The starting design was a 65-residue minibinder of three helices, set against the alpha chain of taipoxin, a basic phospholipase A2 from snake venom. All structures and binding outcomes here were predicted by computation, and none came from an experiment.

Target sequence: NLLQFGFMIRCANRRSRPVWHYMDYGCYCGKGGSGTPVDDLDRCCQVHDECYGEAVRRFGCAPYWTLYSWKCYGKAPTCNTKTRCQRFVCRCDAKAAECFARSPYQNSNWNINTKARCR

Starting binder: VSFFGIFFSKNKKAFLKKLKKYAPELIKHAKKQASGEEAEKDIAIILKQAKEFIKFFLAEEDEDQ

Here is the predicted structure of the unmutated complex.
Amino acid sequence: NLLQFGFMIRCANRRSRPVWHYMDYGCYCGKGGSGTPVDDLDRCCQVHDECYGEAVRRFGCAPYWTLYSWKCYGKAPTCNTKTRCQRFVCRCDAKAAECFARSPYQNSNWNINTKARCR
Amino acid sequence: VSFFGIFFSKNKKAFLKKLKKYAPELIKHAKKQASGEEAEKDIAIILKQAKEFIKFFLAEEDEDQ
């Protein structure tokens, strides 16, 4: 679920950046989206959105609400859940959390006008 | 009022408002996905996660404001 995703983000970046910084960024982070991602971080969110879409289409998952099991090993969020749906959603979140941690954050891409800029 | 000042204050309130709507939906989903003791265990996990998120925001507010 989205709370677990937030904890994964914190695991991967070792608390160096608050989770809420990712909740309204670019065209894809925190909002369902369209258009060209504005940077690498926004592209992480685009891939995550597509991953959630695949979870719904392939397995009928509910990615926003599905509770899975995972553990933080250093900076590595690691999935340890066994159901197909839980494992897929958990892996979507883990990949995005690590993608966020390695991507530059640009303050100018926070809270952009998506109606104008994300066509 | 500067964008960063409005943003920090508004984001805290906006996040808590979203969490108040979201947490009950997590509980509803857990009740649909499991039954009996398993559902109760999952609900307890969700409540702990929600409490941890609230605590996390309050700690950051104290440091940032």

The binder's second helix laid Y22, L26 and H29 against the target's N-terminus and its loop around W65. The third helix ran from target L67, across target F7 and R10, to target W20. A script then edited the binder in rounds, each time starting from the best version so far, the working design.

## Round 1: F8V, L26I, Q33R, E60F

Binder F8 had rested against target W20, and L26 against target N1, L3 and W65. Binder Q33 had grazed the target, while E60 had touched target P18 and hydrogen-bonded to W20. Predicted binding was greatly reduced, and the starting design stayed. The variant could not be placed reliably, so the loss could not be traced to any one edit.

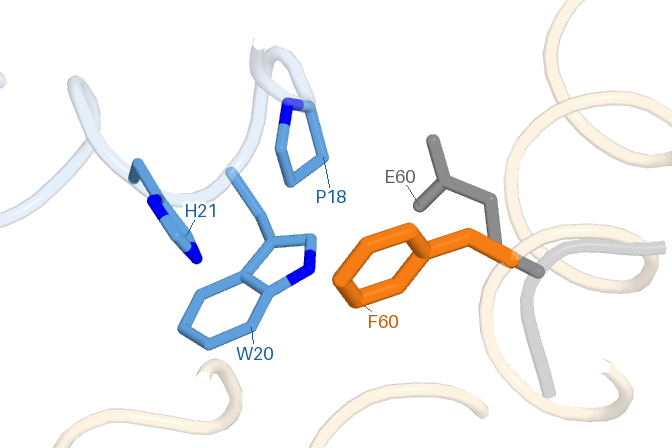
Binder edit E60F beside target P18, W20 and H21, with the old side chain gray, the new one orange and target residues blue. Dashes in these pictures mark polar contacts in a single prediction; the description keeps to bonds found in a majority of the models.

## Round 2: S2H, I43V

Neither binder S2, in the first helix, nor I43, in the third, had kept steady contact with the target. The pair was predicted to be beneficial and entered the working design. The new H2 touched and hydrogen-bonded to target D49, while V43 still made no steady contact. Binder F7 also reached target M23, and binder F8 reached target D24. Histidine pairing with a carboxylate offered a plausible reason, though neither edit was tested alone.

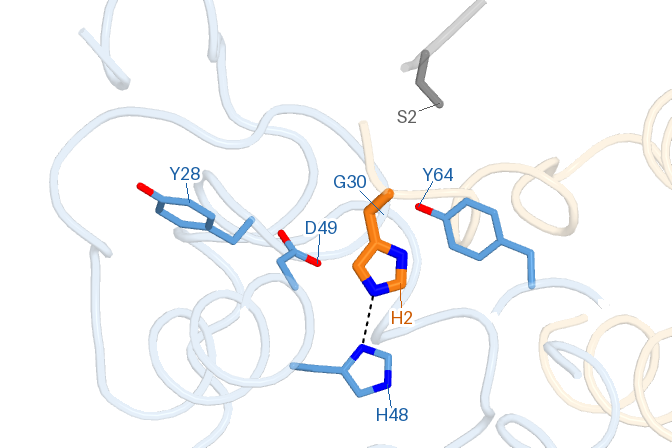
S2H with target Y28, G30, H48, D49 and Y64, the old binder laid onto the new pose.

## Round 3: G5H, Y22N

Binder G5 had shared a backbone hydrogen bond with target G30. Binder Y22 had nestled among target L2, L3, Y64 and W65, hydrogen-bonding to the backbones of L2 and Y64. This variant was expected to be a much weaker binder and was dropped. H5 only skimmed target G30 and K31, and N22 scarcely reached target W65. Asparagine was probably too short to replace tyrosine, and histidine may have obstructed the close approach that glycine allowed.

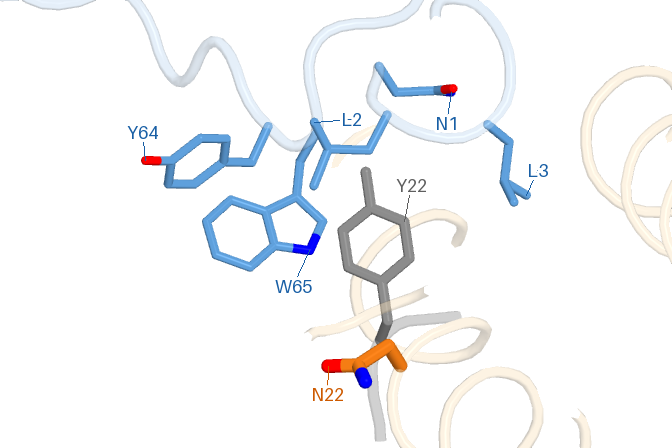
Y22N with target N1, L2, L3, Y64 and W65.

## Round 4: F56M

In the working design, F56 on the third helix had leaned on target F7 and R10. This single edit was predicted to improve binding, and it was kept. Methionine held both contacts and added target V19, suggesting that a flexible hydrophobic chain fitted this patch better than a rigid ring. Elsewhere, binder F4 gained target L2, binder F8 traded target D24 for W20, and binder F7 lost target M23.

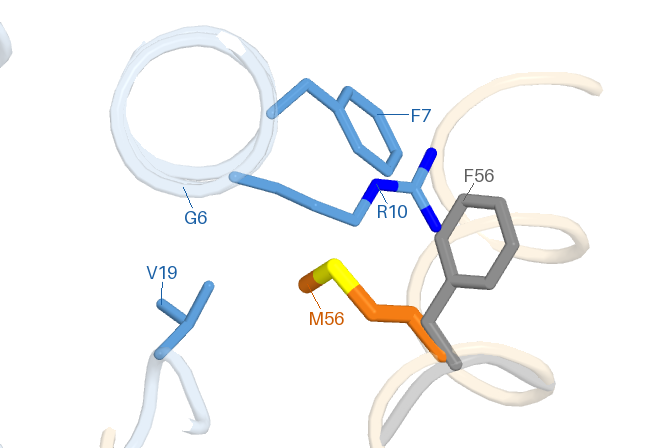
F56M with target G6, F7, R10 and V19.

## Round 5: F53D, D64L

Along the third helix, binder F53 had covered target L3 and F7, and D64 had touched target W20. The edits were predicted to be strongly deleterious and were discarded. No dependable bound structure emerged. Burying a charged aspartate against hydrophobic side chains was a likely cost, although D64L may have contributed.

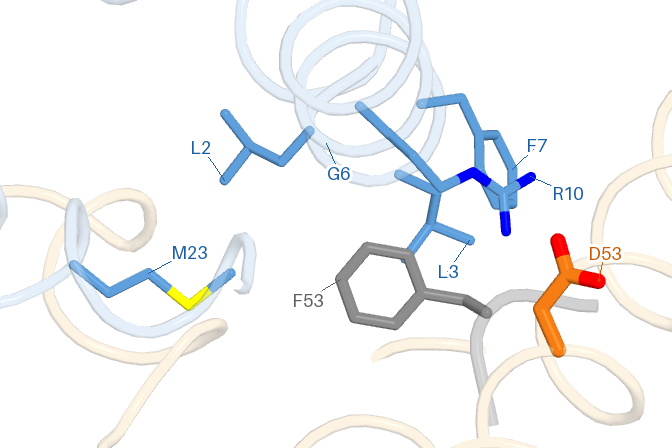
F53D with target L2, L3, G6, F7, R10 and M23, the variant laid onto the earlier design's pose.

## Round 6: F3V, Q49A

Binder F3 had lain against target Y64. Binder Q49 had hydrogen-bonded to target N1 and touched target Q4 and F7. Predicted binding was reduced, so the working design stood. V3 settled among target L2, F5, H48 and Y52, but A49 only brushed target L3 and F7, and binder H2 lost its packing against target D49. Removing glutamine's reach and amide may have outweighed the valine's new contacts.

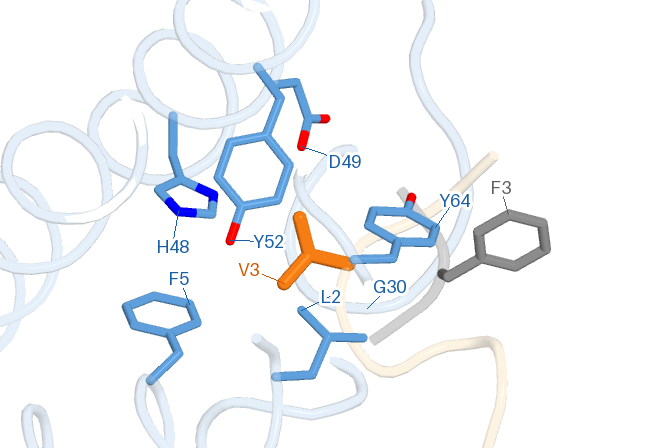
F3V with target L2, F5, G30, H48, D49, Y52 and Y64.

## Round 7: F4G, F8D

Binder F4 had sat among target L2, F5, I9 and M23, and binder F8 against target W20, M23 and W110. Predicted binding was essentially unchanged, and the edits were not kept. D8 had no steady partner, but G4 and binder V1 both formed backbone hydrogen bonds with target G30. Those bonds may have compensated for the two lost rings.

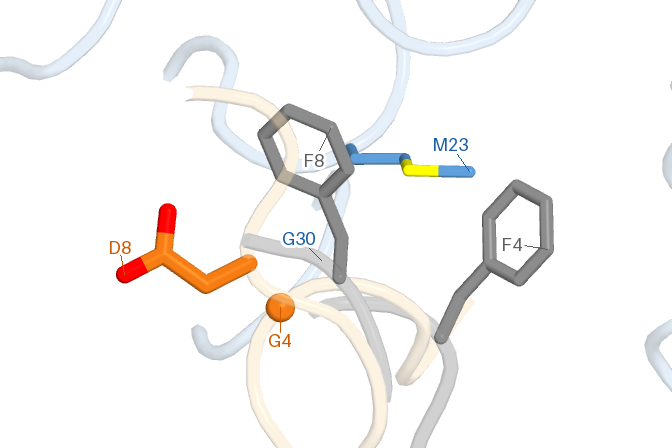
F4G and F8D with target M23 and G30, the old binder laid onto the new pose.

## Round 8: E25F, I45L

Binder E25, on the second helix, had touched target W65, and I45, on the third, had touched target L67. The pair was predicted to be neutral and was left behind. Each new side chain met the same partner as the old one, so the added ring and the reshaped aliphatic chain apparently offered little extra.

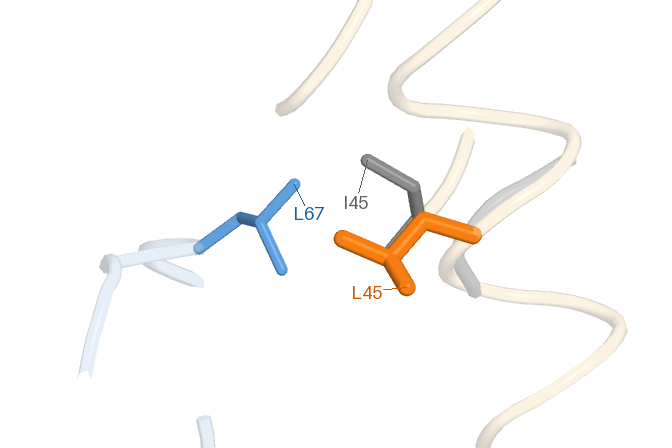
I45L with target L67.

## Round 9: H29Y

Binder H29 had rested on the target loop at A62 and W65. The variant was expected to be neither a stronger nor a weaker binder, and histidine stayed. Tyrosine kept both contacts and added target T66, but several contacts near the binder's N-terminus slipped, including H2 against target D49. Gains and losses may have cancelled.

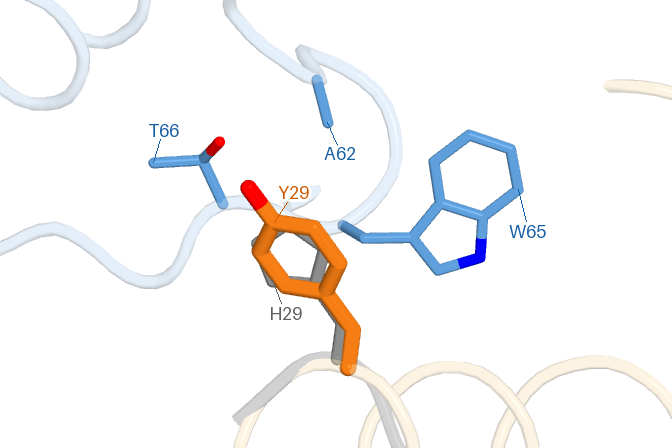
H29Y with target A62, W65 and T66.

## Round 10: F4Y, K10L, I45L, Q49V

Binder F4 had occupied the hydrophobic patch around target F5, K10 had touched target W20, and I45 had touched target L67. Binder Q49 had bonded to target N1. Together the edits were predicted to impair binding severely, and none was retained. The complex was too uncertain to read. A hydroxyl in a greasy site and the missing glutamine amide were both possible causes.

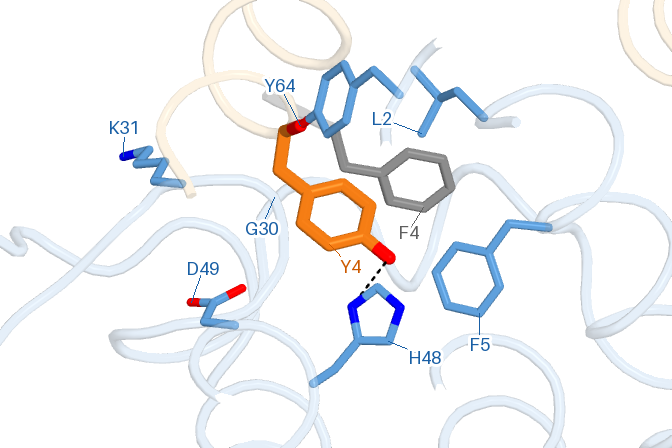
F4Y with target L2, F5, G30, K31, H48, D49 and Y64.

## Round 11: F3M, D42F

Binder F3 had met target Y64, and D42 had met target L67. Predicted binding was sharply reduced, leaving the working design in place. M3 reached target H48, D49 and Y64, and F42 still touched target L67. Binder V1, F8 and I46, however, lost contacts with target Y64, W20 and L67, respectively. These shifts did not readily explain so large a drop.

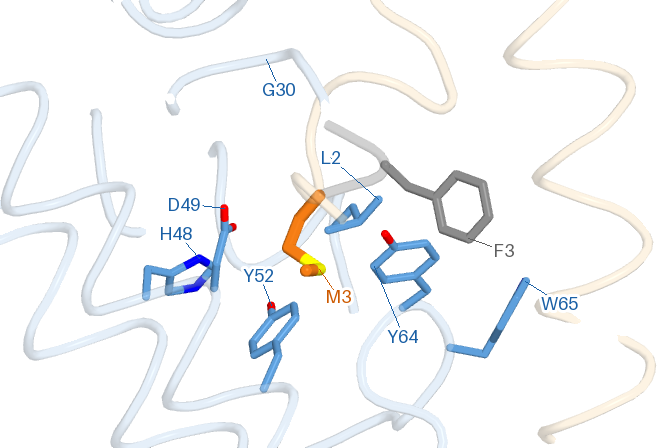
F3M with target L2, G30, H48, D49, Y52, Y64 and W65.

## Round 12: V1N, F4S, E25R, E61M

The backbone of binder V1 had bonded to target Y64, and F4 had contacted target L2, F5, I9 and M23. Binder E25 had touched target W65, while E61 had no steady partner. The result was expected to be a stronger binder and became the working design.

S4 hydrogen-bonded to the backbone of target G30 through both its own backbone and its hydroxyl, as binder G5 gave up its bond there. Binder F3 gained target F5, and I6 gained target L2. M61 reached target W20, R25 stayed on target W65, and the binder's new N1 made only glancing contact. The serine's bonds and the methionine's hydrophobic contact could both have helped, but their shares could not be separated.

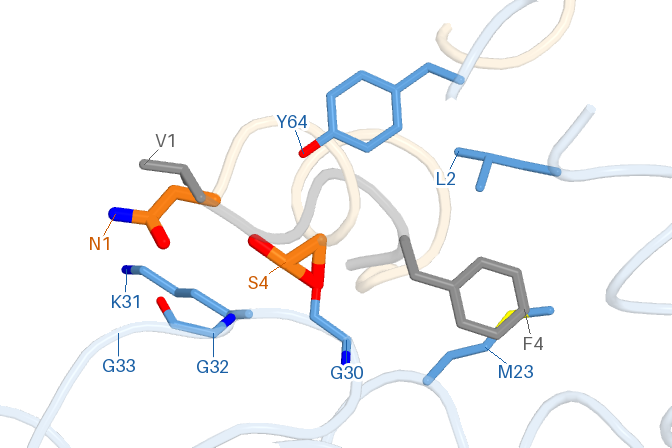
F4S and V1N with target L2, M23, G30, K31, G32, G33 and Y64.

## Round 13: Q49M, M61R

Binder Q49 had bonded to target N1 while lying against target Q4 and F7, and M61 had touched target W20. The pair was predicted to be highly deleterious and was set aside. No trustworthy placement was found. Methionine could not have reproduced the amide's hydrogen bonding, and arginine may have suited the tryptophan's surroundings less well.

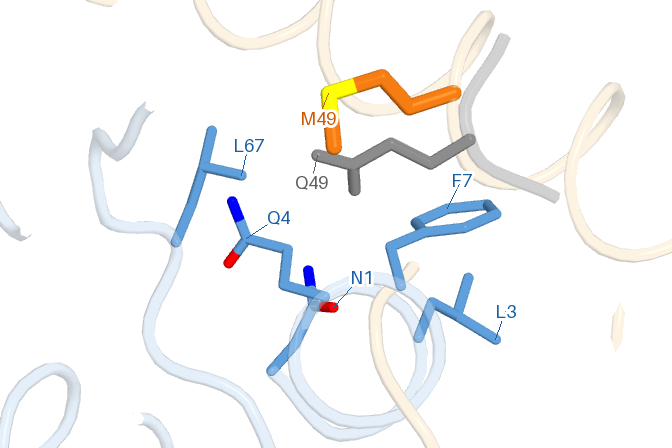
Q49M with target N1, L3, Q4, F7 and L67, the variant laid onto the earlier design's pose.

## Round 14: F7Y, Q49L

The binder's own F7 had pressed against target L2 and L3, and Q49 had held its bond to target N1. This variant was expected to be a far weaker binder and was not adopted. Its position on the target was unresolved. Either a polar hydroxyl beside the leucines or a nonpolar replacement for glutamine could have been responsible.

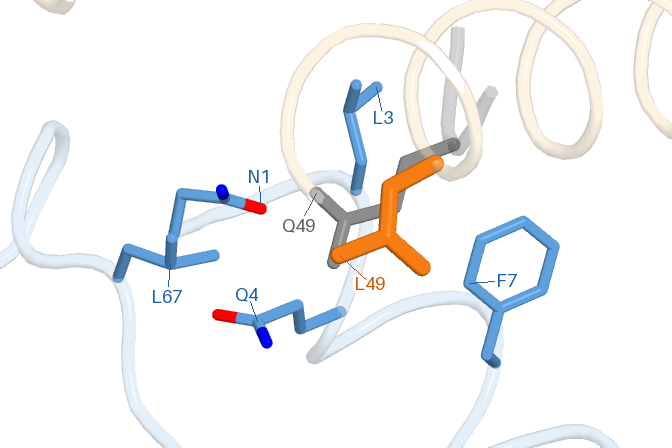
Q49L with target N1, L3, Q4, F7 and L67, the variant laid onto the earlier design's pose.

## Round 15: E52H

Binder E52, midway along the third helix, had touched target F7. On its own, this edit was predicted to impair binding greatly, so glutamate remained. No reliable complex was obtained, and the modest original contact did not explain the loss. Glutamate's charge or its preference for helices may have mattered.

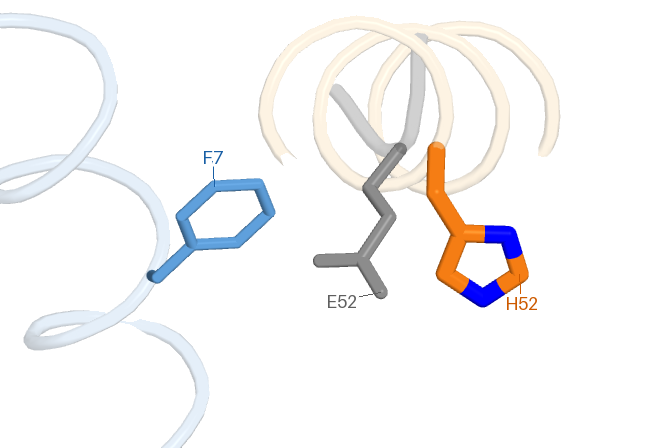
E52H with target F7, the variant laid onto the earlier design's pose.

## Round 16: I45L, Q49L

Binder I45 had sat against target L67, and Q49 against target N1, Q4 and F7. Predicted binding was heavily reduced, and both edits were dropped. The binder had no well-defined seat. Because I45L had been part of a neutral pair on an earlier design in round 8, losing the glutamine was the likelier cause.

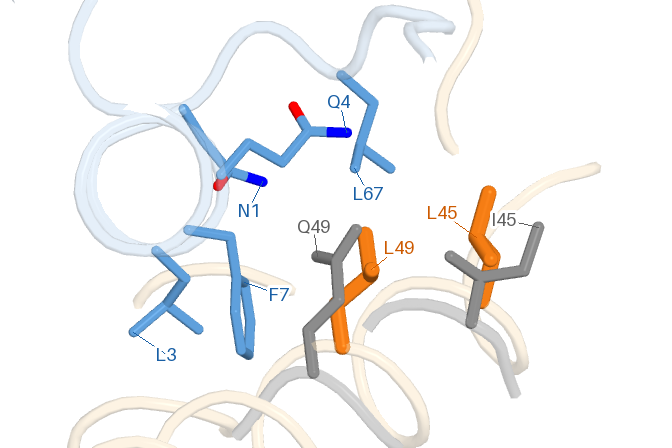
Q49L and I45L with target N1, L3, Q4, F7 and L67.

## Round 17: Y22Q, H29R, D42Q, F53Y

Binder Y22 had bonded to the backbones of target L2 and Y64, and H29 had touched target A62 and W65. Binder D42 had met target L67, and F53 had covered target L3 and F7. The set was predicted to be severely deleterious and was rejected. With no credible structure to inspect, the missing ring at 22 and the added hydroxyl at 53 remained only suspects.

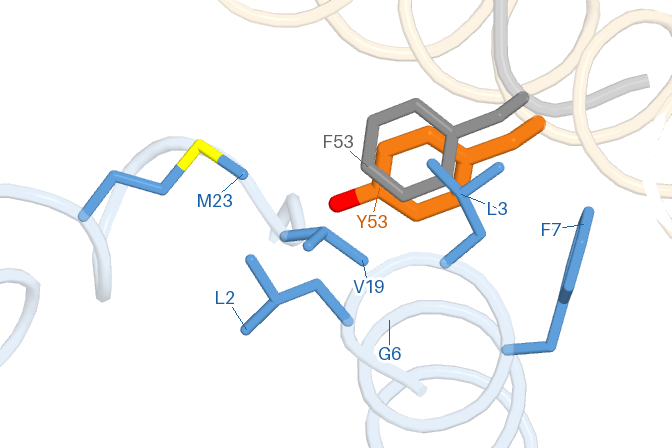
F53Y with target L2, L3, G6, F7, V19 and M23.

## Round 18: F3V, I6F, M56D, D64Y

Binder F3 had touched target L2 and F5, and I6 had touched target L2. Binder M56 had spanned target F7, R10 and V19, while D64 had met target W20. The variant was expected to be a weaker binder, and the working design held.

D56 formed salt bridges with target R10 and R15 but let go of target F7 and V19. V3 exchanged target F5 for Y52 and Y64, F6 stayed on target L2, and the binder's new Y64 met target P18, W20 and H21. Binder S4 and Q49 lost hydrogen bonds, and M61 left target W20. The new charge pairs apparently did not repay these losses.

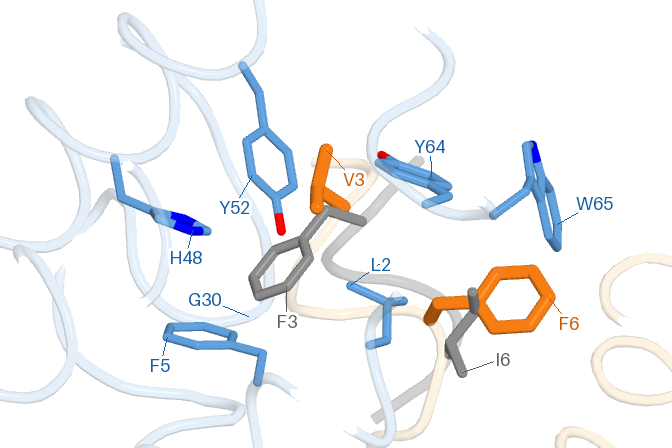
F3V and I6F with target L2, F5, G30, H48, Y52, Y64 and W65.

## Round 19: S4G, L26A, Q49L, D64A

Binder S4 had bonded to target G30, and Q49 to target N1. Binder L26 had lain against target N1, L3 and W65, and D64 against target W20. These edits were predicted to impair binding drastically and were not carried forward. The bound arrangement was uncertain, plausibly because hydrogen bonds and hydrophobic bulk had been removed together.

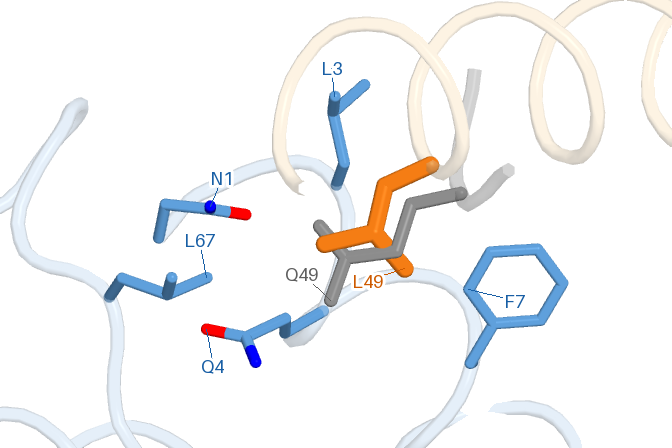
Q49L with target N1, L3, Q4, F7 and L67.

## What the predictions favored

The best design came from round 12 and carried V1N, S2H, F4S, E25R, I43V, F56M and E61M. It was expected to be a much stronger binder than the start, and its interface was modelled with confidence.

Final binder: NHFSGIFFSKNKKAFLKKLKKYAPRLIKHAKKQASGEEAEKDVAIILKQAKEFIKMFLAEMDEDQ

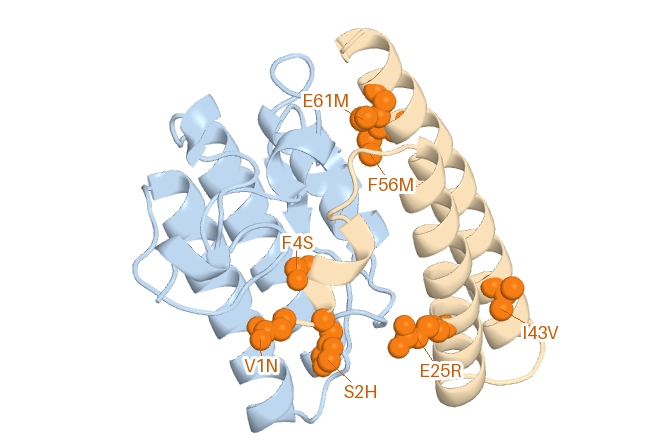
The whole final complex, with the target pale blue, the binder pale orange and side chains that differ from the start as orange spheres.

The predictions favored a hydrophobic center held by well-placed hydrogen bonds. Binder F7, Y22, L26 and F53 covered the patch formed by target L2, L3, F7 and W65, with Y22 also bonding to the target backbone. Beside them, the preferred binder residues were glutamine at 49, reaching target N1, and glutamate over histidine at 52. Flexible methionine suited position 56, across target F7, R10 and V19. At the ends of the interface, the best design placed a small hydrogen-bonding serine at 4 against target G30 and a methionine at 61 against target W20, although those arrived together. Binder positions 25, 29 and 45 each tolerated a substitution.

The predictions argued against E52H and against nonpolar replacements for binder Q49: every variant with alanine, valine, methionine or leucine there fared worse, though always alongside other edits. With the same caveat, they disfavored smaller polar residues at binder 22, added polarity at binder 7 or 53, and trading the hydrophobic contact at binder 56 for salt bridges.